Client: What surface of the target does this nanobody cover?

Consultant: It covers exposed strands and neighboring loops of a carboxypeptidase regulatory-like domain-containing protein from Blastopirellula, a mix of hydrophobic and charged side chains. All structures and effects here are computed predictions for the interface, not measurements.

Client: The target sequence is MPKTNFTNRKPLCSAARSSLWVCGLLAFAGCGGSTYDVAPVKGQVTLDGEPIPQTSVMFLPDSGRPAVAITDEQGNYELAYTRDSRGAPPGIYRVEISTAALLSFPKPSDEKFPARYNTETELVYEVKDEINLIDFHLQKK

The starting nanobody is DVQLQASGGGSVQAGGSLRLSCVASQNIFSDASSGWYRQVPGSQRERVALIYFLFIRYAGSVEGRFTISRDNAKNSIYLQMNNLKPEDSAVYYCRATYDGDYWGQGTQVTVSS

This is the structural model for those sequences.
Amino acid sequence: MPKTNFTNRKPLCSAARSSLWVCGLLAFAGCGGSTYDVAPVKGQVTLDGEPIPQTSVMFLPDSGRPAVAITDEQGNYELAYTRDSRGAPPGIYRVEISTAALLSFPKPSDEKFPARYNTETELVYEVKDEINLIDFHLQKK
Amino acid sequence: DVQLQASGGGSVQAGGSLRLSCVASQNIFSDASSGWYRQVPGSQRERVALIYFLFIRYAGSVEGRFTISRDNAKNSIYLQMNNLKPEDSAVYYCRATYDGDYWGQGTQVTVSS
Repeated sequence: MPKTNFTNRKPLCSAARSSLWVCGLLAFAGCGGSTYDVAPVKGQVTLDGEPIPQTSVMFLPDSGRPAVAITDEQGNYELAYTRDSRGAPPGIYRVEISTAALLSFPKPSDEKFPARYNTETELVYEVKDEINLIDFHLQKK
Repeated sequence: DVQLQASGGGSVQAGGSLRLSCVASQNIFSDASSGWYRQVPGSQRERVALIYFLFIRYAGSVEGRFTISRDNAKNSIYLQMNNLKPEDSAVYYCRATYDGDYWGQGTQVTVSS
């Protein structure tokens, strides 16, 4: 990784991490503002080449809070982590993509996407500590 | 520290219905990723249903028969299980991921043919 510190608003948070078994002499500056350290994740969902609106995109970690989005009219999404945080923590995610389940009682026949993209997802992606542009070019078959 | 208490399990004949309840000790379900898992002896736990904000997911094997719901005023989530089948027999656990990862104790569901 390059030594240039281009991380957004973090230069004060990490400055004194190394060699800090010494008691009390260096206060760790807590990074204020966000409850969570997340990286932006944006992209587009297409199915057989067509952008699909009203599509649920869920990034599921092995443990911890998922990050979620619904695609807009152009099939674009931006993950939300909490009501106030956009993105996902860096890490490896299984991704589930399905017709948006805003209805109380979705039926299997309402699902536009094959099971390999949701209930039996084969999608695995890494979120890096940077802006992540991740498109999903999916196929019905 | 959050405590989850699951209840509502029991024995029922195939085709019957049960409703599971999970009560949290704190008001977390409006923000938590929450759901129901089940485990058959000798197998790993599998996700049955998940609710997170307005997103709802079901396992393919239960879709159309099970309904997850949330009542934030009662700090509760529910699983309505209709048209139960013998393969739905398992111990059911509720889970919530909020500021940590919390599991309820299991409640046994037994469906006889």

Numbering is sequential along each chain, not an antibody scheme. With this design as the reference, what does T97S in CDR3 do?

Consultant: The predicted effect is positive. Threonine rests against target G64 and R65, while serine touches only G64. Binder Y52 loses its hydrogen bond to R65, but binder Y98 now packs there, and binder D101 meets target S63 and hydrogen-bonds to the G64 backbone. Removing a methyl group may let CDR3 settle against this loop. This variant becomes the reference.

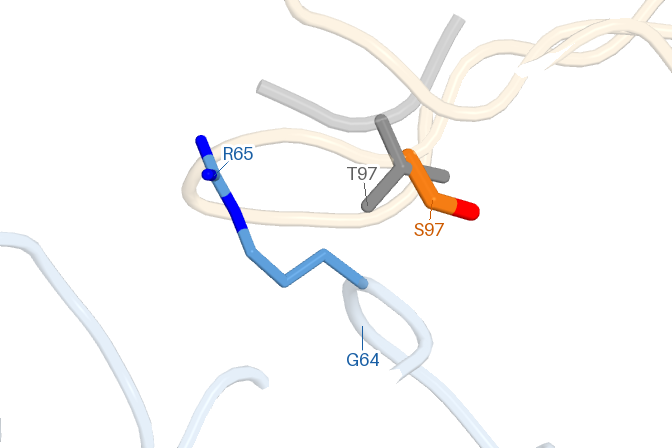
T97S near target G64 and R65, with the old side chain gray, the new one orange and target residues blue. Here and below, any dashes link polar atoms that lie close in one sampled model; the text counts only contacts that most of the models share.

Client: What about S33T in CDR1?

Consultant: It is predicted to be strongly deleterious. Serine lies against target P66, and with threonine no reliable complex emerges. The extra methyl may not fit beside the proline ring.

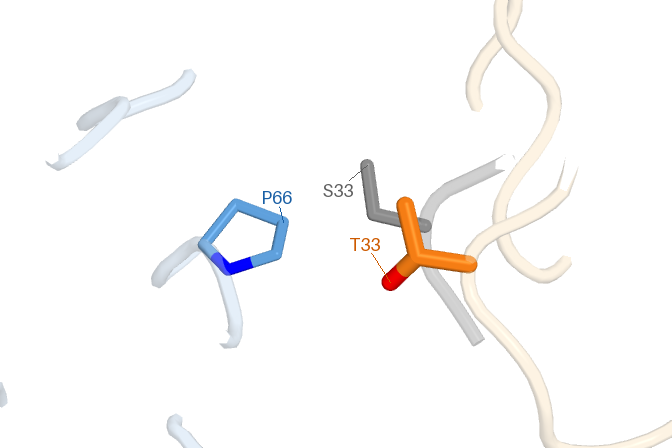
S33T beside target P66.

Client: And R57K in CDR2?

Consultant: This mutation is computed to be favorable, and it joins T97S in the reference. Arginine hydrogen-bonds to target S56 and S98 and forms a salt bridge with target E96. Lysine gives up those hydrogen bonds in this model but keeps the salt bridge and lies along target M58. Its slimmer tip may fit better while supplying the same charge.

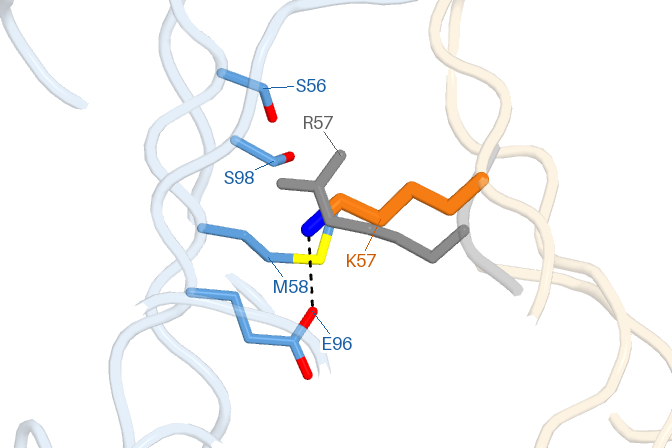
R57K among target S56, M58, E96 and S98.

Client: How does S33E fare?

Consultant: The predicted effect is sharply negative. Where serine meets target P66, glutamate adds length and charge, and the binder can no longer be placed with confidence. Crowding would explain both this and the threonine result.

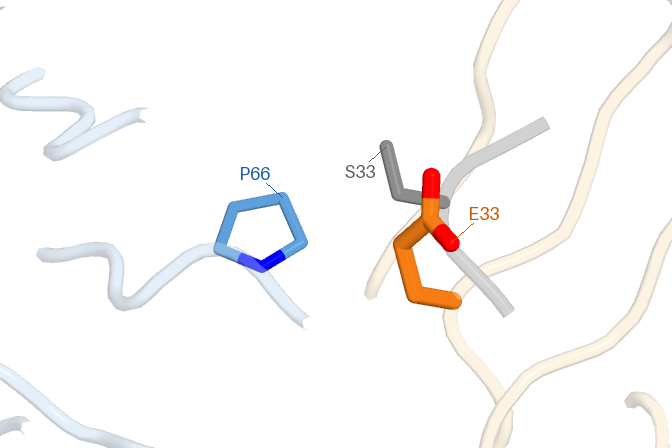
S33E next to target P66.

Client: What happens with F53R in CDR2?

Consultant: It is computed to be highly unfavorable. The phenylalanine ring sits against target V68 and T82, whereas arginine yields no dependable binding mode. A charged group probably suits that nonpolar contact poorly, especially near target R65 and R83.

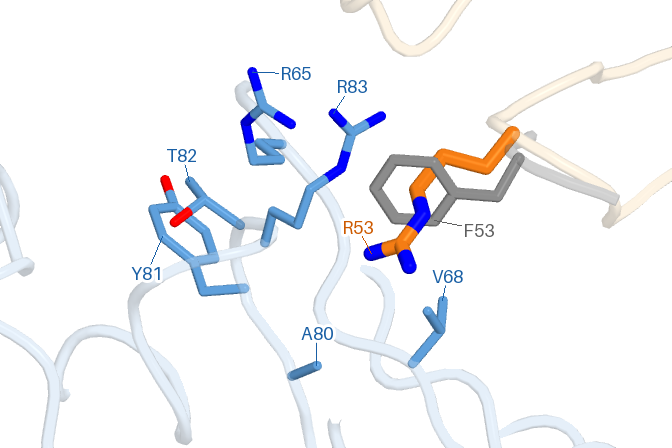
F53R with target R65, V68, T82 and R83.

Client: And F55I, in the same loop?

Consultant: F55I is predicted to be beneficial. Phenylalanine contacts target V68, I70 and L102, and isoleucine keeps the first two. A compact, branched hydrophobe may sit more comfortably on these strand residues, even though it reaches fewer partners. The reference now carries T97S+R57K+F55I.

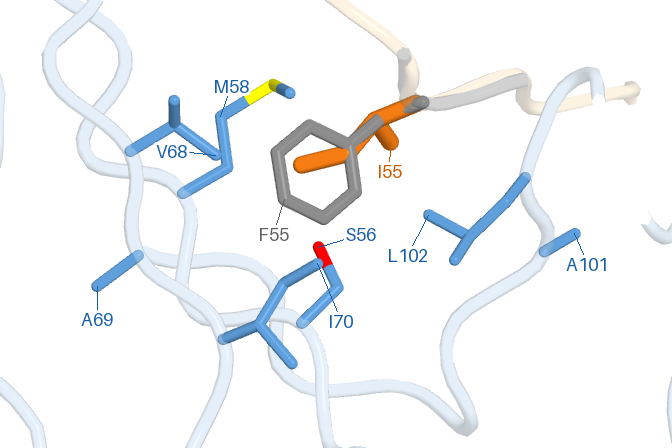
F55I near target V68, I70 and L102.

Client: What does S33V do?

Consultant: Its predicted effect is strongly negative. Serine's contact with target P66 gives way to a complex too uncertain to interpret. Polar, charged and nonpolar replacements all do badly, and all are larger than serine, which points to limited space.

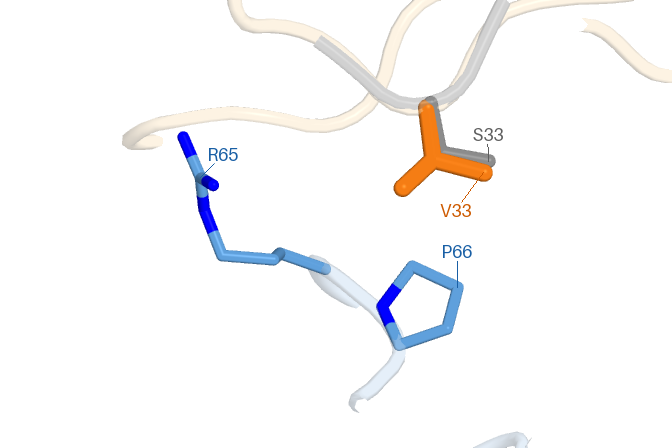
S33V laid onto the earlier design's pose, with target R65 and P66.

Client: How about I56R in CDR2?

Consultant: That is predicted to be markedly deleterious. Isoleucine nestles among target A101, L102, L103 and P106, while arginine keeps only the backbone hydrogen bond to A101. Binder L54 also loses its backbone bond to L103, and binder I55 trades target I70 for M58. Hydrophobic packing at position 56 seems to hold the two loops together.

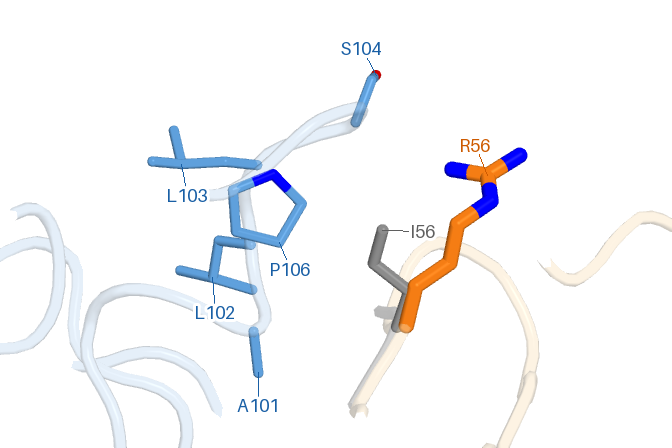
I56R against target A101, L102, L103 and P106.

Client: What is the effect of S30E in CDR1?

Consultant: It is predicted to be neutral, so the reference stands. Serine hydrogen-bonds to target R83 through its backbone; glutamate instead packs against R83 and forms a salt bridge. Exposed ion pairs often gain little because they compete with water, which may apply here.

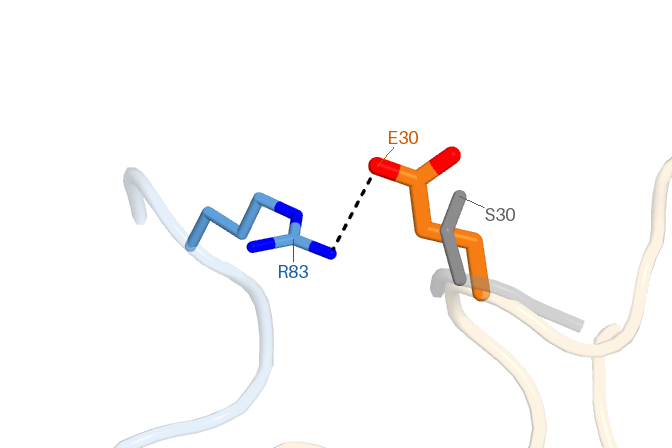
S30E beside target R83.

Client: And I51L in CDR2?

Consultant: The computed effect is negligible, and isoleucine stays. Both residues touch target L103, so an aliphatic side chain of equal size appears to serve equally well.

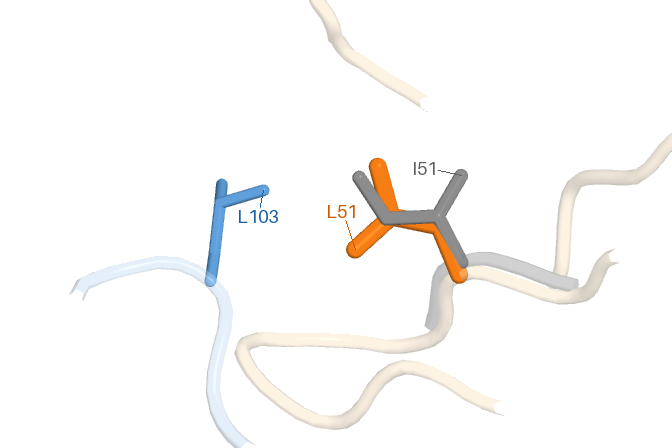
I51L next to target L103.

Client: What does F53R do now that the reference includes F55I?

Consultant: Again it is computed to be very unfavorable. In place of the ring's packing on target V68 and T82, arginine only grazes target A80, T82 and R83. Binder K57 also loses a hydrogen bond to target S98 that it makes in the current reference. Leaving V68 without the ring is a likely cost.

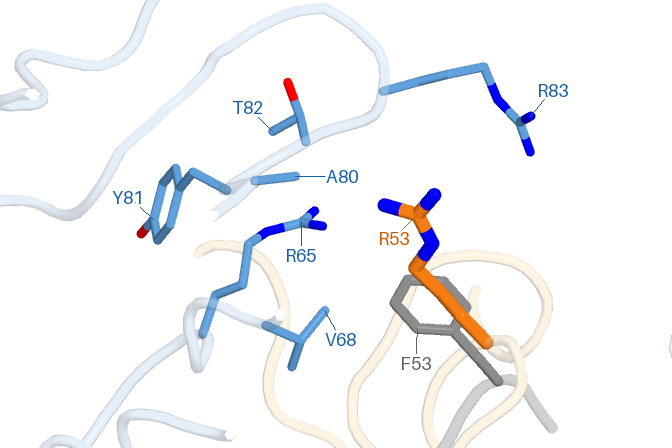
F53R with target V68, A80, T82 and R83.

Client: What about I51M?

Consultant: The predicted effect is negative. Methionine still reaches target L103, and binder Y52 adds packing on target R65, so the contacts don't explain the decline. An unbranched, flexible chain may brace CDR2 less well.

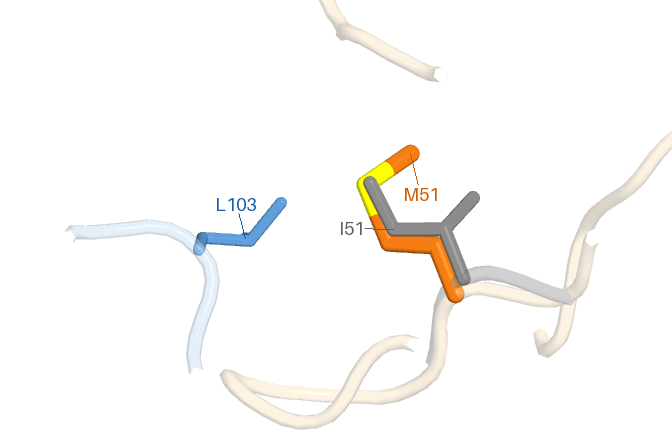
I51M near target L103.

Client: How does Y52W in CDR2 turn out?

Consultant: It is predicted to be severely deleterious. Tyrosine packs against target M58, P66 and V68, and hydrogen-bonds to R65 and the backbones of P66 and Y81. Tryptophan leaves no trustworthy model of the complex. It is bulkier and lacks the hydroxyl, and either difference could be responsible.

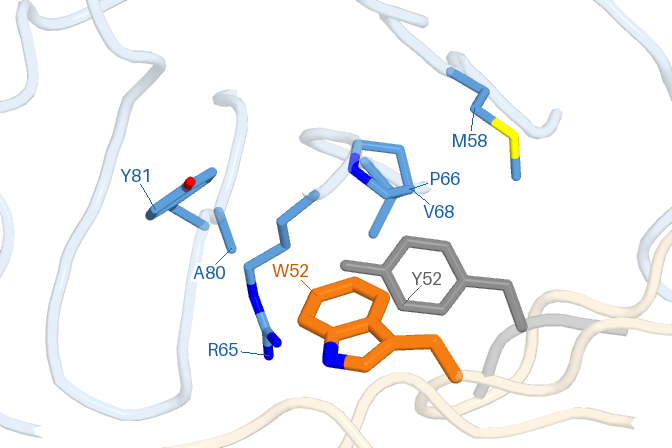
Y52W amid target M58, R65, P66, V68 and Y81.

Client: And S97H?

Consultant: This one is computed to be strongly unfavorable. Serine touches only target G64, while histidine adds packing and hydrogen bonds with R65. However, the binder shifts, separating its L54 and I56 from target L103 and its K57 from target S98. The larger residue seems to gain local contacts at the expense of CDR2.

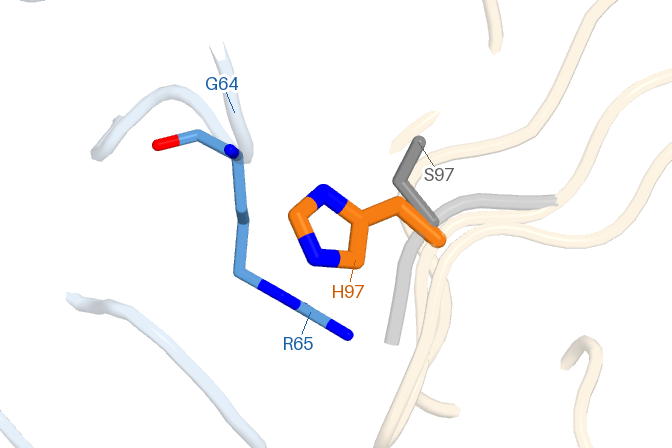
S97H by target G64 and R65, with the old binder laid onto the new pose.

Client: What comes of I51A?

Consultant: It is predicted to be deleterious. Alanine has no lasting contact with the target, so isoleucine's packing on L103 is gone, although binder Y52 gains contact with target R65. Taken with leucine and methionine, this suggests that both reach and branching matter.

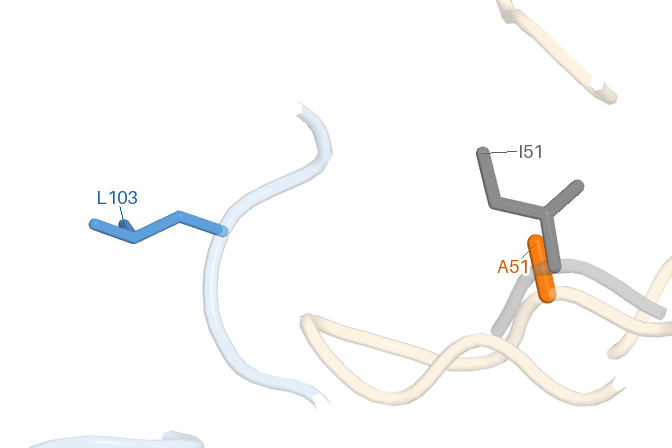
I51A with target L103.

Client: And S30H?

Consultant: The predicted effect is neutral, leaving the reference unchanged. Histidine keeps serine's backbone hydrogen bond to target R83, and binder D31 picks up a salt bridge with target R65 for no net gain. As with glutamate, the side chain seems to matter little.

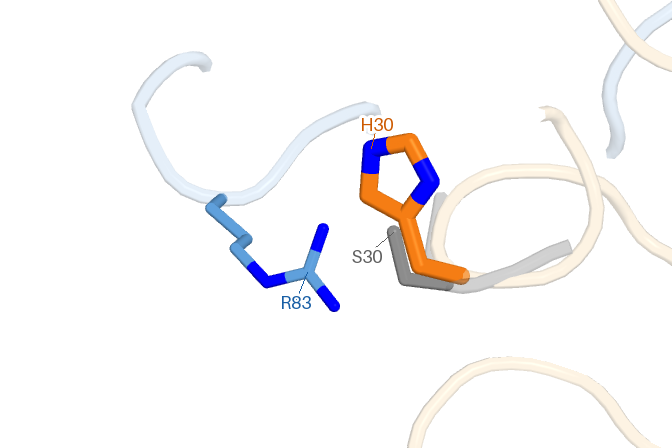
S30H beside target R83.

Client: What does F53L do?

Consultant: It is computed to be very unfavorable. Leucine holds on to target V68 but loses T82, and new packing of binder Y52 on target R65 doesn't compensate. Since leucine and arginine both do poorly, the site probably needs the breadth of a ring as well as hydrophobicity.

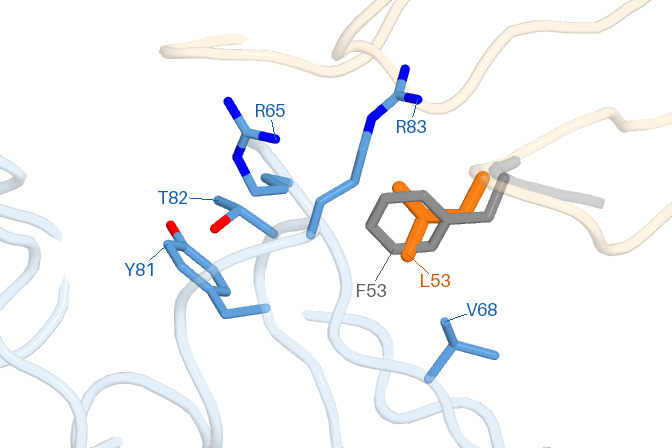
F53L near target V68 and T82.

Client: How about Y58N in CDR2?

Consultant: The predicted effect is heavily negative. Tyrosine only brushes target T119, and asparagine makes no persistent contact. The larger changes are nearby: binder L54 and I56 let go of target L103, and binder I55 leaves target I70, though it gains M58 and binder K57 gains target A101. The tyrosine may support the shape of CDR2.

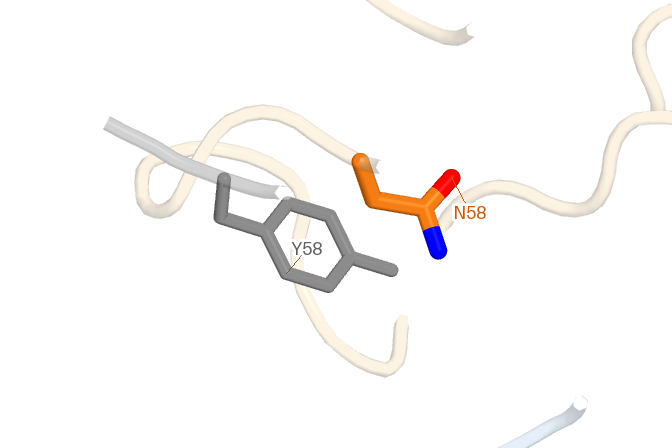
Y58N, with no target residue close enough to be drawn.

Client: Which design is best overall?

Consultant: It is T97S+R57K+F55I, computed to be far more favorable than the start, with a confidently predicted interface. Its sequence is DVQLQASGGGSVQAGGSLRLSCVASQNIFSDASSGWYRQVPGSQRERVALIYFLIIKYAGSVEGRFTISRDNAKNSIYLQMNNLKPEDSAVYYCRASYDGDYWGQGTQVTVSS

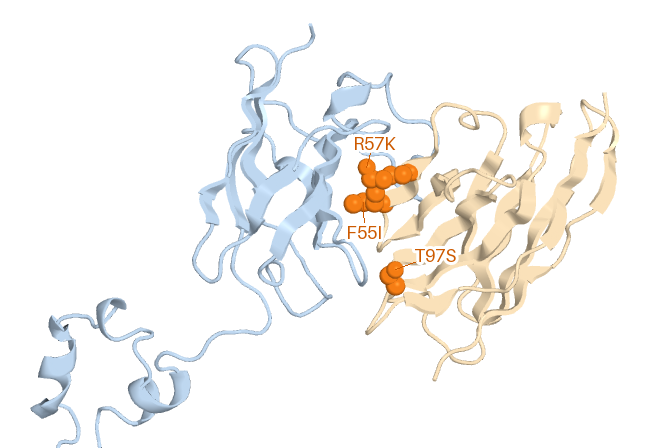
The whole final complex, with the target pale blue, the binder pale orange and side chains that differ from the start as orange spheres.

Client: So what does this target want from a binder?

Consultant: The predictions favor an interface carried mainly by CDR2. Binder Y52 supplies packing and hydrogen bonds around target P66, and F53 spans target V68 and T82 with its ring. Branched aliphatic residues suit the hydrophobic patches: isoleucine or leucine at binder 51 against target L103, and isoleucine at 55 on target V68 and I70 and at 56 against the A101 to P106 loop. Backbone hydrogen bonds from binder 54 and 56 tie into that loop. Lysine is preferred to arginine at binder 57, opposite target E96, and Y58 is worth keeping despite its slight contact.

Small serines are favored at binder 33 and 97, facing the target's G64 to P66 stretch, while position 30 tolerates glutamate or histidine. The predictions argue against extra bulk at 33, 52 or 97, arginine at 53 or 56, and smaller residues at 51, 53 or 58. They also disfavor new local contacts that come at the cost of CDR2's hold on target L103.